The target is a bacterial helix-turn-helix domain-containing protein, with the sequence: MSTTRVRIDPDDPSTLPEGRIDPARVDATTEAEIAAQEREDEEEAMQDMARYARRVRRRLGLSQTELARRIDVSHETIRNWEQGKRCPTGAARALLRVLDRAPETALRVL

The starting nanobody, numbered sequentially rather than by an antibody scheme, was: EVQLVESGGGLVQTGGSLRLSCTASGSTSDFILLGWYRQVPGTQYELVAGILLGGIKIYEDSVKGRFTISRDNAKNTLYLQMNSLKPEDTGMYYCAGYDDDTDDYSWGQGTQVTVSS

Backbone model:
Amino acid sequence: MSTTRVRIDPDDPSTLPEGRIDPARVDATTEAEIAAQEREDEEEAMQDMARYARRVRRRLGLSQTELARRIDVSHETIRNWEQGKRCPTGAARALLRVLDRAPETALRVL
Amino acid sequence: EVQLVESGGGLVQTGGSLRLSCTASGSTSDFILLGWYRQVPGTQYELVAGILLGGIKIYEDSVKGRFTISRDNAKNTLYLQMNSLKPEDTGMYYCAGYDDDTDDYSWGQGTQVTVSS
Repeated sequence: MSTTRVRIDPDDPSTLPEGRIDPARVDATTEAEIAAQEREDEEEAMQDMARYARRVRRRLGLSQTELARRIDVSHETIRNWEQGKRCPTGAARALLRVLDRAPETALRVL
Repeated sequence: EVQLVESGGGLVQTGGSLRLSCTASGSTSDFILLGWYRQVPGTQYELVAGILLGGIKIYEDSVKGRFTISRDNAKNTLYLQMNSLKPEDTGMYYCAGYDDDTDDYSWGQGTQVTVSS
């Protein structure tokens, strides 16, 4: 029989699971770990968007300068998106989706 | 460095057809635009037809419906089928690829197309 039993006695703190860990210290450590994971997640999202922006432009066959001219933004804006220095915001993100989903229409009208 | 070699030019009568070939000596995967250009007198090179990295084919307005660009990846070769040729199609035709990372073109040496009346 491989069953292991732990006797729990509410009146004896030494029998509680995890013992009596300082809650403030555990919370601080957990918050630091959560914050680190959030920074990693944000960096991944930024790089994913950068790769997406670059892929969309390249699939249209346009240089950064030419795309900038067609959508009326600075070349620096396109460069910053593709380097992950700035994330495209609402309208710009929607525009990238249009370029991605309707490339032939985009090339004709822009 | 990718080298591009054109072939298939020649002399043809109005209404005739030619097929140009462009064979690459290396990977063309870095090109976001691979296409055919021609030199119009008094101007610089103008794109006649191209294949974009996303697969879209684009054509200059005066050749739409008459020219067809295609690519054979197994042979690393780009083709331009030119039908219903007109005297104004006469010119030197170049195969070229644009690499956006270097902001530079790779050019072939060109093949002459001459359309007689």

All structures and outcomes here are computed predictions, and none was checked by experiment.

The first step, L53E, ranked far lower than the starting design. The binder's Leu53, in CDR2, had packed against the target's Arg58, and with glutamate the model found no reliable pose. A negative charge beside an arginine looks attractive, but arginine also offers a hydrocarbon stem and a flat face, and leucine probably suited these better.

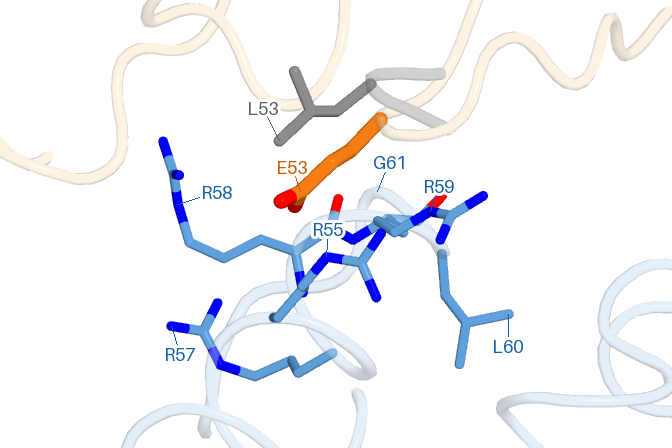
L53E overlaid on the earlier pose near target Arg58 and Arg59, with the old side chain gray, the new one orange and target residues blue. In every panel, a dashed line is a polar contact in that particular model; the description keeps to bonds found in a majority of the models.

Step 2 combined L52Y, G54S and I56L in CDR2 and scored far below the starting design. Leu52 had rested on the target's Leu60, Gly54 had made a backbone-to-backbone hydrogen bond with target Arg59, and Ile56 had lain against target Pro103 and Glu104. The variant could not be placed with confidence. Tyrosine or serine may have crowded a close approach between the backbones, though neither was tested alone.

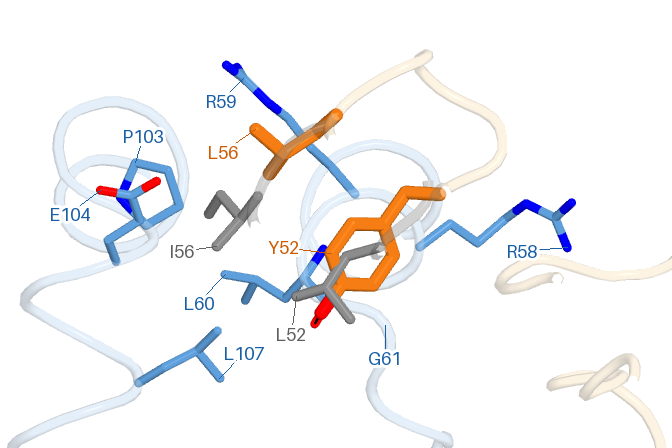
L52Y and I56L near target Leu60, Pro103 and Glu104.

In step 3, I32F was predicted to be very harmful. The binder's Ile32, in CDR1, had nestled against the target's Arg58, Gly61 and Leu62, where a helix gives way to a loop. Phenylalanine kept the hydrophobic character but left no dependable pose, suggesting that shape mattered here too.

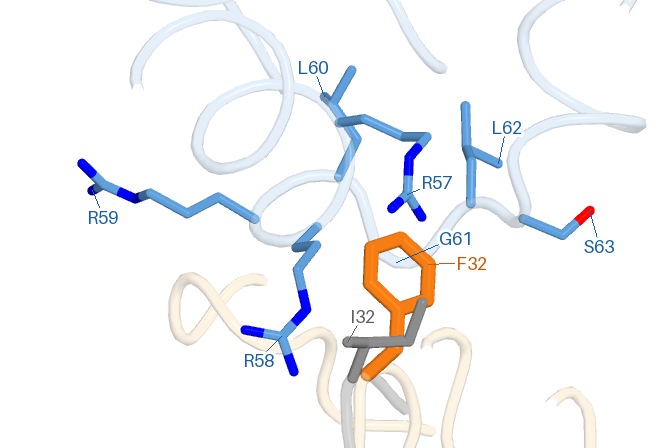
I32F overlaid on the earlier pose beside target Arg58, Gly61 and Leu62.

Step 4 tried I32Y, which was much less likely to bind, by the model. Isoleucine's fit against target Arg58, Gly61 and Leu62 again gave way to an uncertain placement. With or without a hydroxyl, an aromatic ring seemed a poor match for this turn.

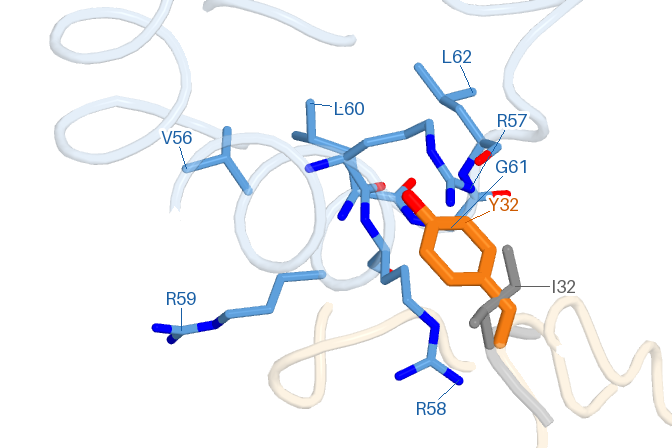
I32Y overlaid on the earlier pose beside target Arg58, Gly61 and Leu62.

L53K, in step 5, ranked far lower than the starting design. Lysine put a positive charge where leucine had packed on the target's Arg58, and no convincing complex emerged. Repulsion may have contributed, but since glutamate had also fared badly, the simpler inference was that this position preferred a nonpolar side chain.

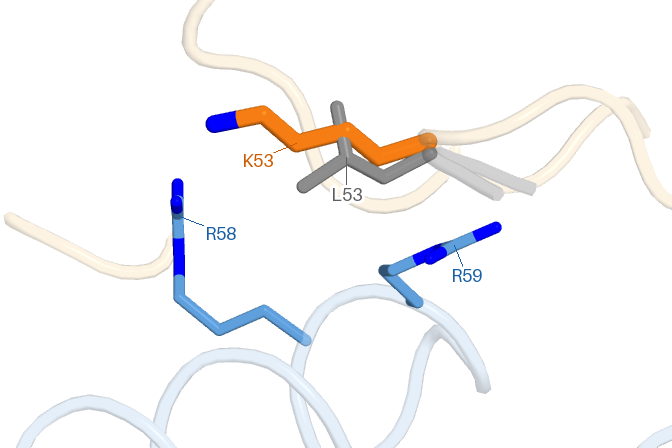
L53K overlaid on the earlier pose next to target Arg58 and Arg59.

Step 6 brought together D30G, L33R and I56L and was predicted to bind better, becoming the running best. In CDR1, Leu33 had made no lasting contact, whereas Arg33 packed on the target's Gly61, hydrogen-bonded to its backbone and formed a salt bridge with target Glu66. Asp30 had only grazed target Arg58, and Gly30 made no consistent contact. Leu56 covered target Pro103 and Glu104 as isoleucine had. In CDR3, Asp100 gained a salt bridge to target Arg54 and Tyr105 a hydrogen bond to target Glu66, while the binder's Ile32 slipped off target Leu62. The long, positively charged arginine was the likeliest source of the gain, though this step alone could not establish that.

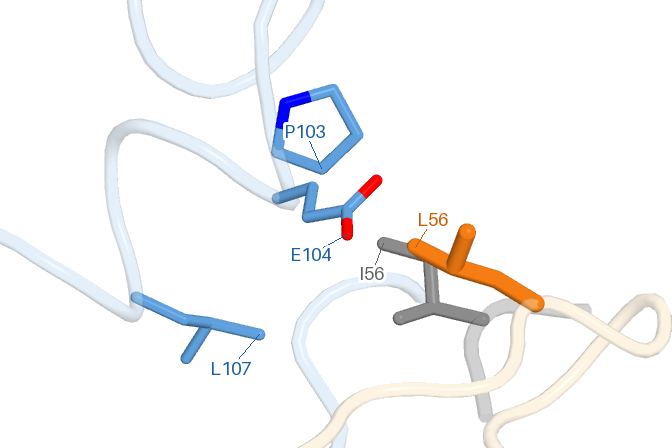
I56L against target Pro103, Glu104 and Leu107.

Step 7, with I32V, Y98R and Y105L, scored far below the running best. Ile32 had packed on target Arg58 and Gly61, Tyr98 on target Ser63, and Tyr105 had hydrogen-bonded to target Glu66. The model could not settle on a pose. Valine offered less surface, arginine added positive charge near an arginine-rich site, and leucine had no hydroxyl to donate, so any of them could have been responsible.

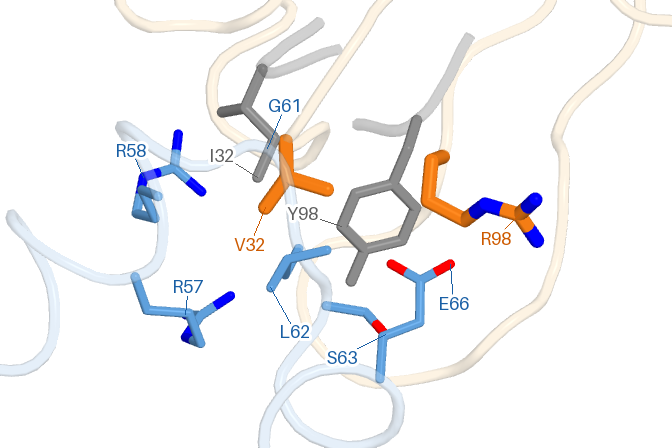
I32V and Y98R near target Arg58, Gly61, Ser63 and Glu66.

Step 8 made R33L, L56I and D104T and was predicted to bind much worse, with no trustworthy pose. Arg33's bonds to target Gly61 and Glu66 were given up, while position 56, against target Pro103 and Glu104, returned to isoleucine. The binder's Asp104 had had no regular partner. Since the starting design had docked with Leu33 and Ile56, the contacts did not fully explain so large a drop.

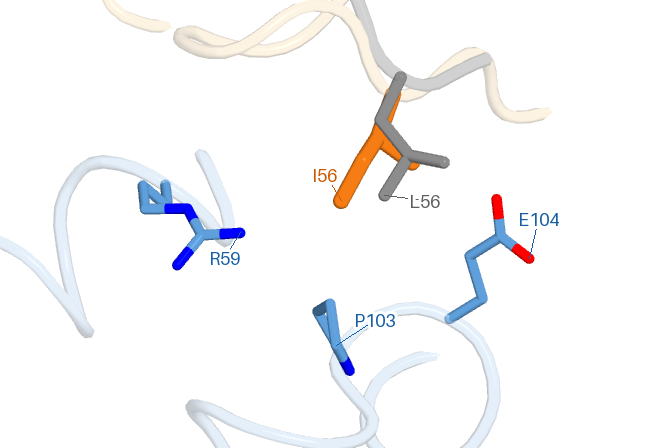
L56I near target Arg59, Pro103 and Glu104.

Step 9 changed CDR3 with D100N, D101G and Y105N, and ranked far lower. Asp100 had formed salt bridges with the target's Arg54, Arg57 and Arg58, Asp101 had paired with target Arg54, and Tyr105 had bonded to target Glu66. The variant had no clear placement. Removing both negative charges opposite a cluster of arginines was a plausible cause, though the lost tyrosine could also have counted.

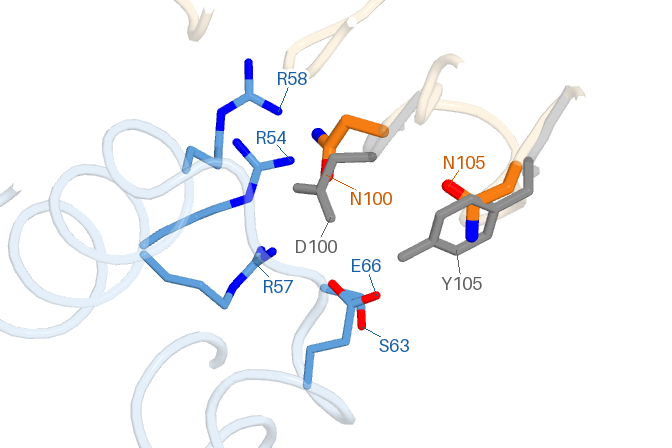
D100N and Y105N overlaid on the earlier pose near target Arg54, Arg57, Arg58 and Glu66.

In step 10, L52A was predicted to be helpful and was carried forward. Alanine still touched the target's Leu60, as leucine had, and the binder's Gly54 now held the backbone hydrogen bond to target Arg59 seen in the starting design. The smaller side chain probably let CDR2 settle against the target, a reading consistent with the poor showing of the Tyr52 variant. The gain came despite the loss of Asp100's salt bridge to target Arg54 and Tyr105's hydrogen bond to target Glu66, so these links appeared dispensable.

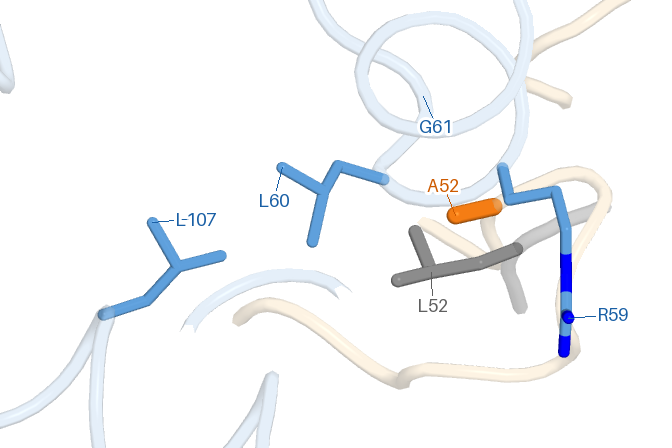
L52A beside target Arg59, Leu60 and Gly61.

Step 11 introduced R33D, D101I and Y105E, leaving the nanobody far less likely to bind, by the model, and without a secure pose. Aspartate replaced the arginine that had engaged target Gly61 and Glu66, and isoleucine could not keep Asp101's salt bridge to target Arg54. Tyr105 had by then only brushed target Glu66. Acids at 33 and 105 may both have been repelled by that glutamate, but the effects could not be separated.

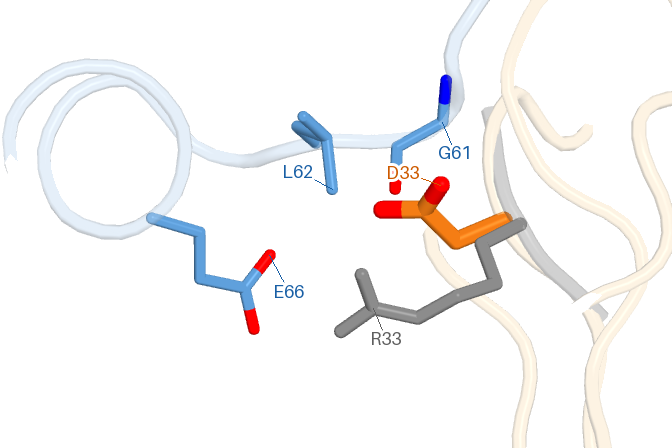
R33D overlaid on the earlier pose near target Gly61, Leu62 and Glu66.

L34M, in step 12, scored above the running best and took its place. Neither leucine nor methionine at this CDR1 position kept any contact with the target, but the binder's Ile32 regained its packing on target Leu62. Residue 34 usually points into a nanobody's core, so methionine may have adjusted how the loop sat, an indirect effect that the contacts could only suggest.

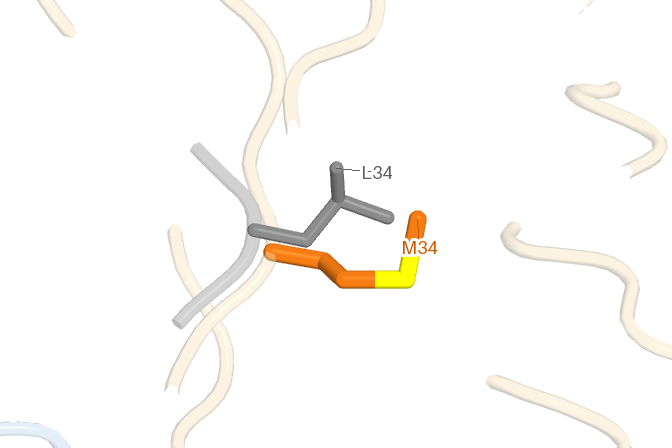
L34M, with no target residue close enough to be drawn.

Step 13 tested R33E alone, and it ranked far lower. Glutamate could not donate arginine's hydrogen bond to the backbone of target Gly61, and it set a like charge opposite target Glu66. The pose became uncertain, as it had in the Asp33 variant, pointing to a mismatch between acids and this patch.

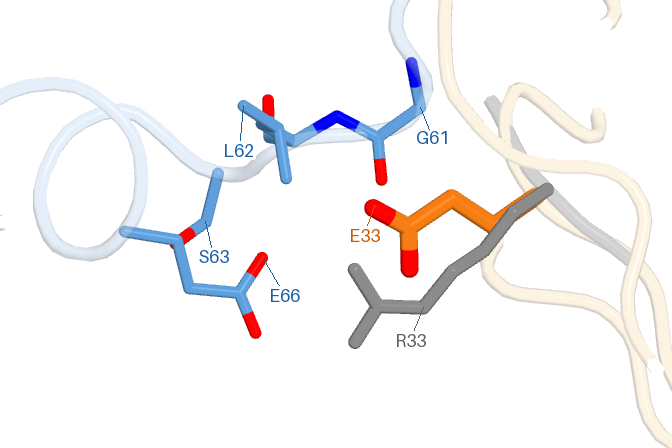
R33E overlaid on the earlier pose near target Gly61 and Glu66.

In step 14, R33L on its own was predicted to bind worse. The complex held, and leucine still packed on the target's Gly61, but the backbone hydrogen bond and the salt bridge to target Glu66 were gone. The binder's Ile32 also lost target Leu62. This isolated arginine's contribution and supported its role in step 6: its polar tip apparently supplied what packing alone could not. The milder drop than with glutamate suggested that a wrong charge cost more than a missing one.

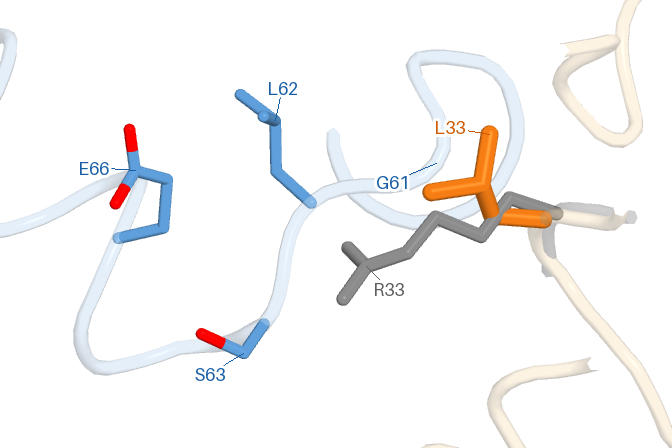
R33L near target Gly61, Leu62 and Glu66.

Step 15 joined R33L with L56F and D101Y and scored far below the running best. Leu33 again kept only its packing on target Gly61, and Ile32 again lost target Leu62. Where Leu56 now touched only target Glu104, Phe56 also spread over target Leu60, Pro103 and Leu107. Tyr101 found no stable partner in place of aspartate's salt bridge to target Arg54. The fall exceeded that of R33L alone, so the other substitutions together seemed to add harm despite the wider hydrophobic contact.

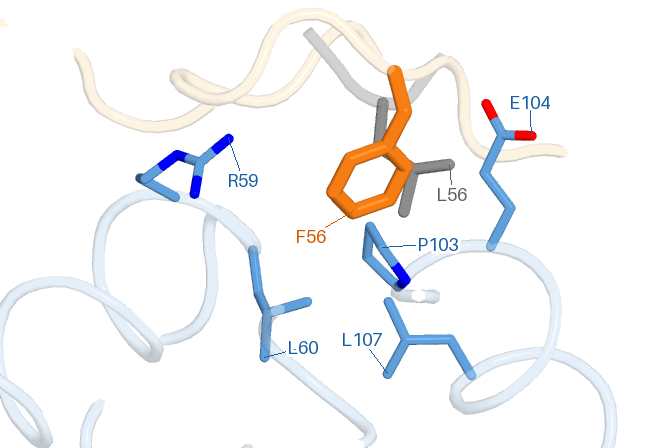
L56F among target Leu60, Pro103, Glu104 and Leu107.

Step 16, made of I32F, R33K and L56F, was predicted to be very harmful. It replaced the residues that had met target Arg58, Gly61, Leu62, Glu66 and Glu104, and no credible pose remained. Lysine kept the positive charge without arginine's broad hydrogen-bonding tip. However, I32F had been very damaging by itself, so this step said little about lysine.

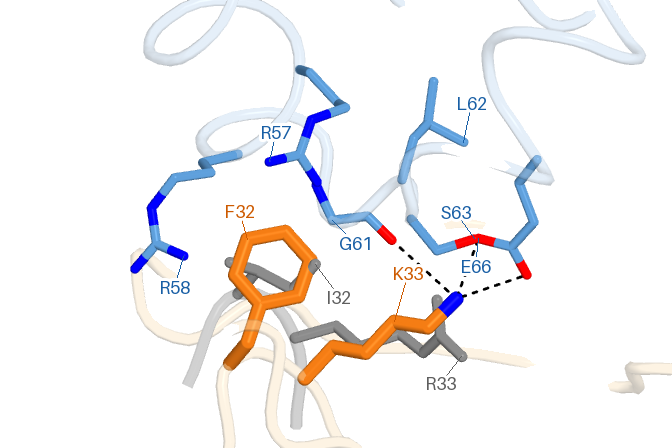
I32F and R33K near target Arg58, Gly61, Leu62 and Glu66.

With L53R, L56N and D100S, step 17 ranked far lower and could not be docked reliably. Leu53 had packed on target Arg58 and Leu56 on target Glu104, while Asp100 had lain against target Arg58 and formed salt bridges to it and target Arg57. Trading nonpolar side chains for polar ones while removing that acid fitted the earlier losses at 53 and 100, without identifying a single cause.

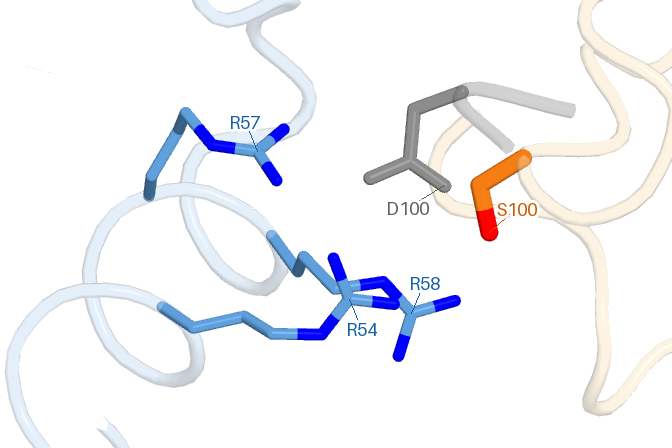
D100S overlaid on the earlier pose near target Arg54, Arg57 and Arg58.

Step 18 combined G30T, L56F and Y98L and was predicted to bind much worse. Gly30 had skimmed target Arg58, whereas threonine made no sustained contact. Phe56 added target Leu107 to its packing on target Glu104, and Leu98 touched target Ser63 as tyrosine had. Elsewhere, Ile32 lost target Leu62 and Asp101 lost its salt bridge to target Arg54. The substitutions may have shifted the loops, though which one mattered was unclear.

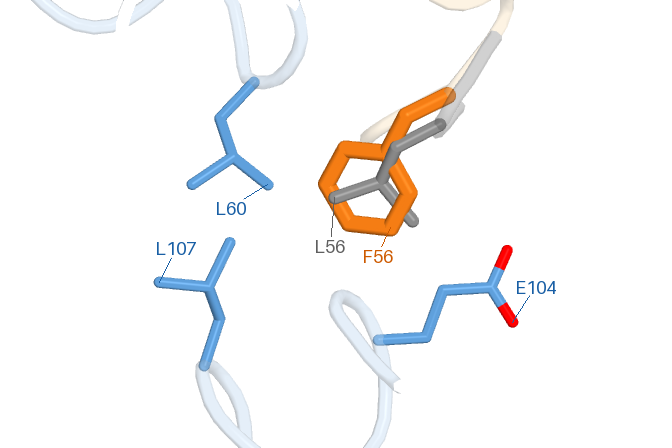
L56F near target Leu60, Glu104 and Leu107.

The best design overall came from step 12 and carried D30G, L33R, L34M, L52A and I56L. It ranked far higher than the starting design, although its predicted interface was only moderately confident.

Its sequence was: EVQLVESGGGLVQTGGSLRLSCTASGSTSGFIRMGWYRQVPGTQYELVAGIALGGLKIYEDSVKGRFTISRDNAKNTLYLQMNSLKPEDTGMYYCAGYDDDTDDYSWGQGTQVTVSS

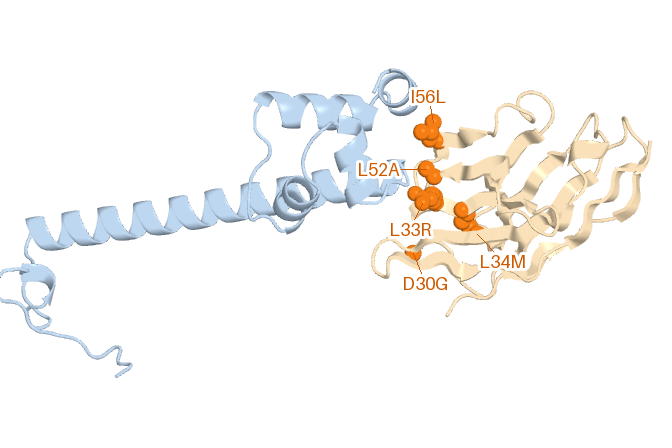
The whole final complex, with the target pale blue, the binder pale orange and the side chains that differ from the start as orange spheres.

Against this target, the predictions favored a binder that gripped the helix end and loop from Arg54 to Glu66 with matched charges and compact nonpolar side chains. Single substitutions gave the firmest guidance: arginine at binder position 33 for the target's Gly61 backbone and Glu66, isoleucine at 32 against the turn, and leucine at 53 on target Arg58. They also favored a small alanine at 52 beside target Leu60, and methionine at 34 behind the interface. Combined substitutions suggested, less firmly, keeping Asp100 and Asp101 opposite the target's arginines, Gly54 for the backbone bond to target Arg59, Tyr98 on target Ser63, and an aliphatic residue at 56 by target Glu104.

The predictions argued against aromatic rings at binder position 32, either charge at 53, acids at 33 and, more tentatively, bulk at 52 or loss of the aspartates at 100 and 101. Extra contact from phenylalanine at 56 never came with a higher rank.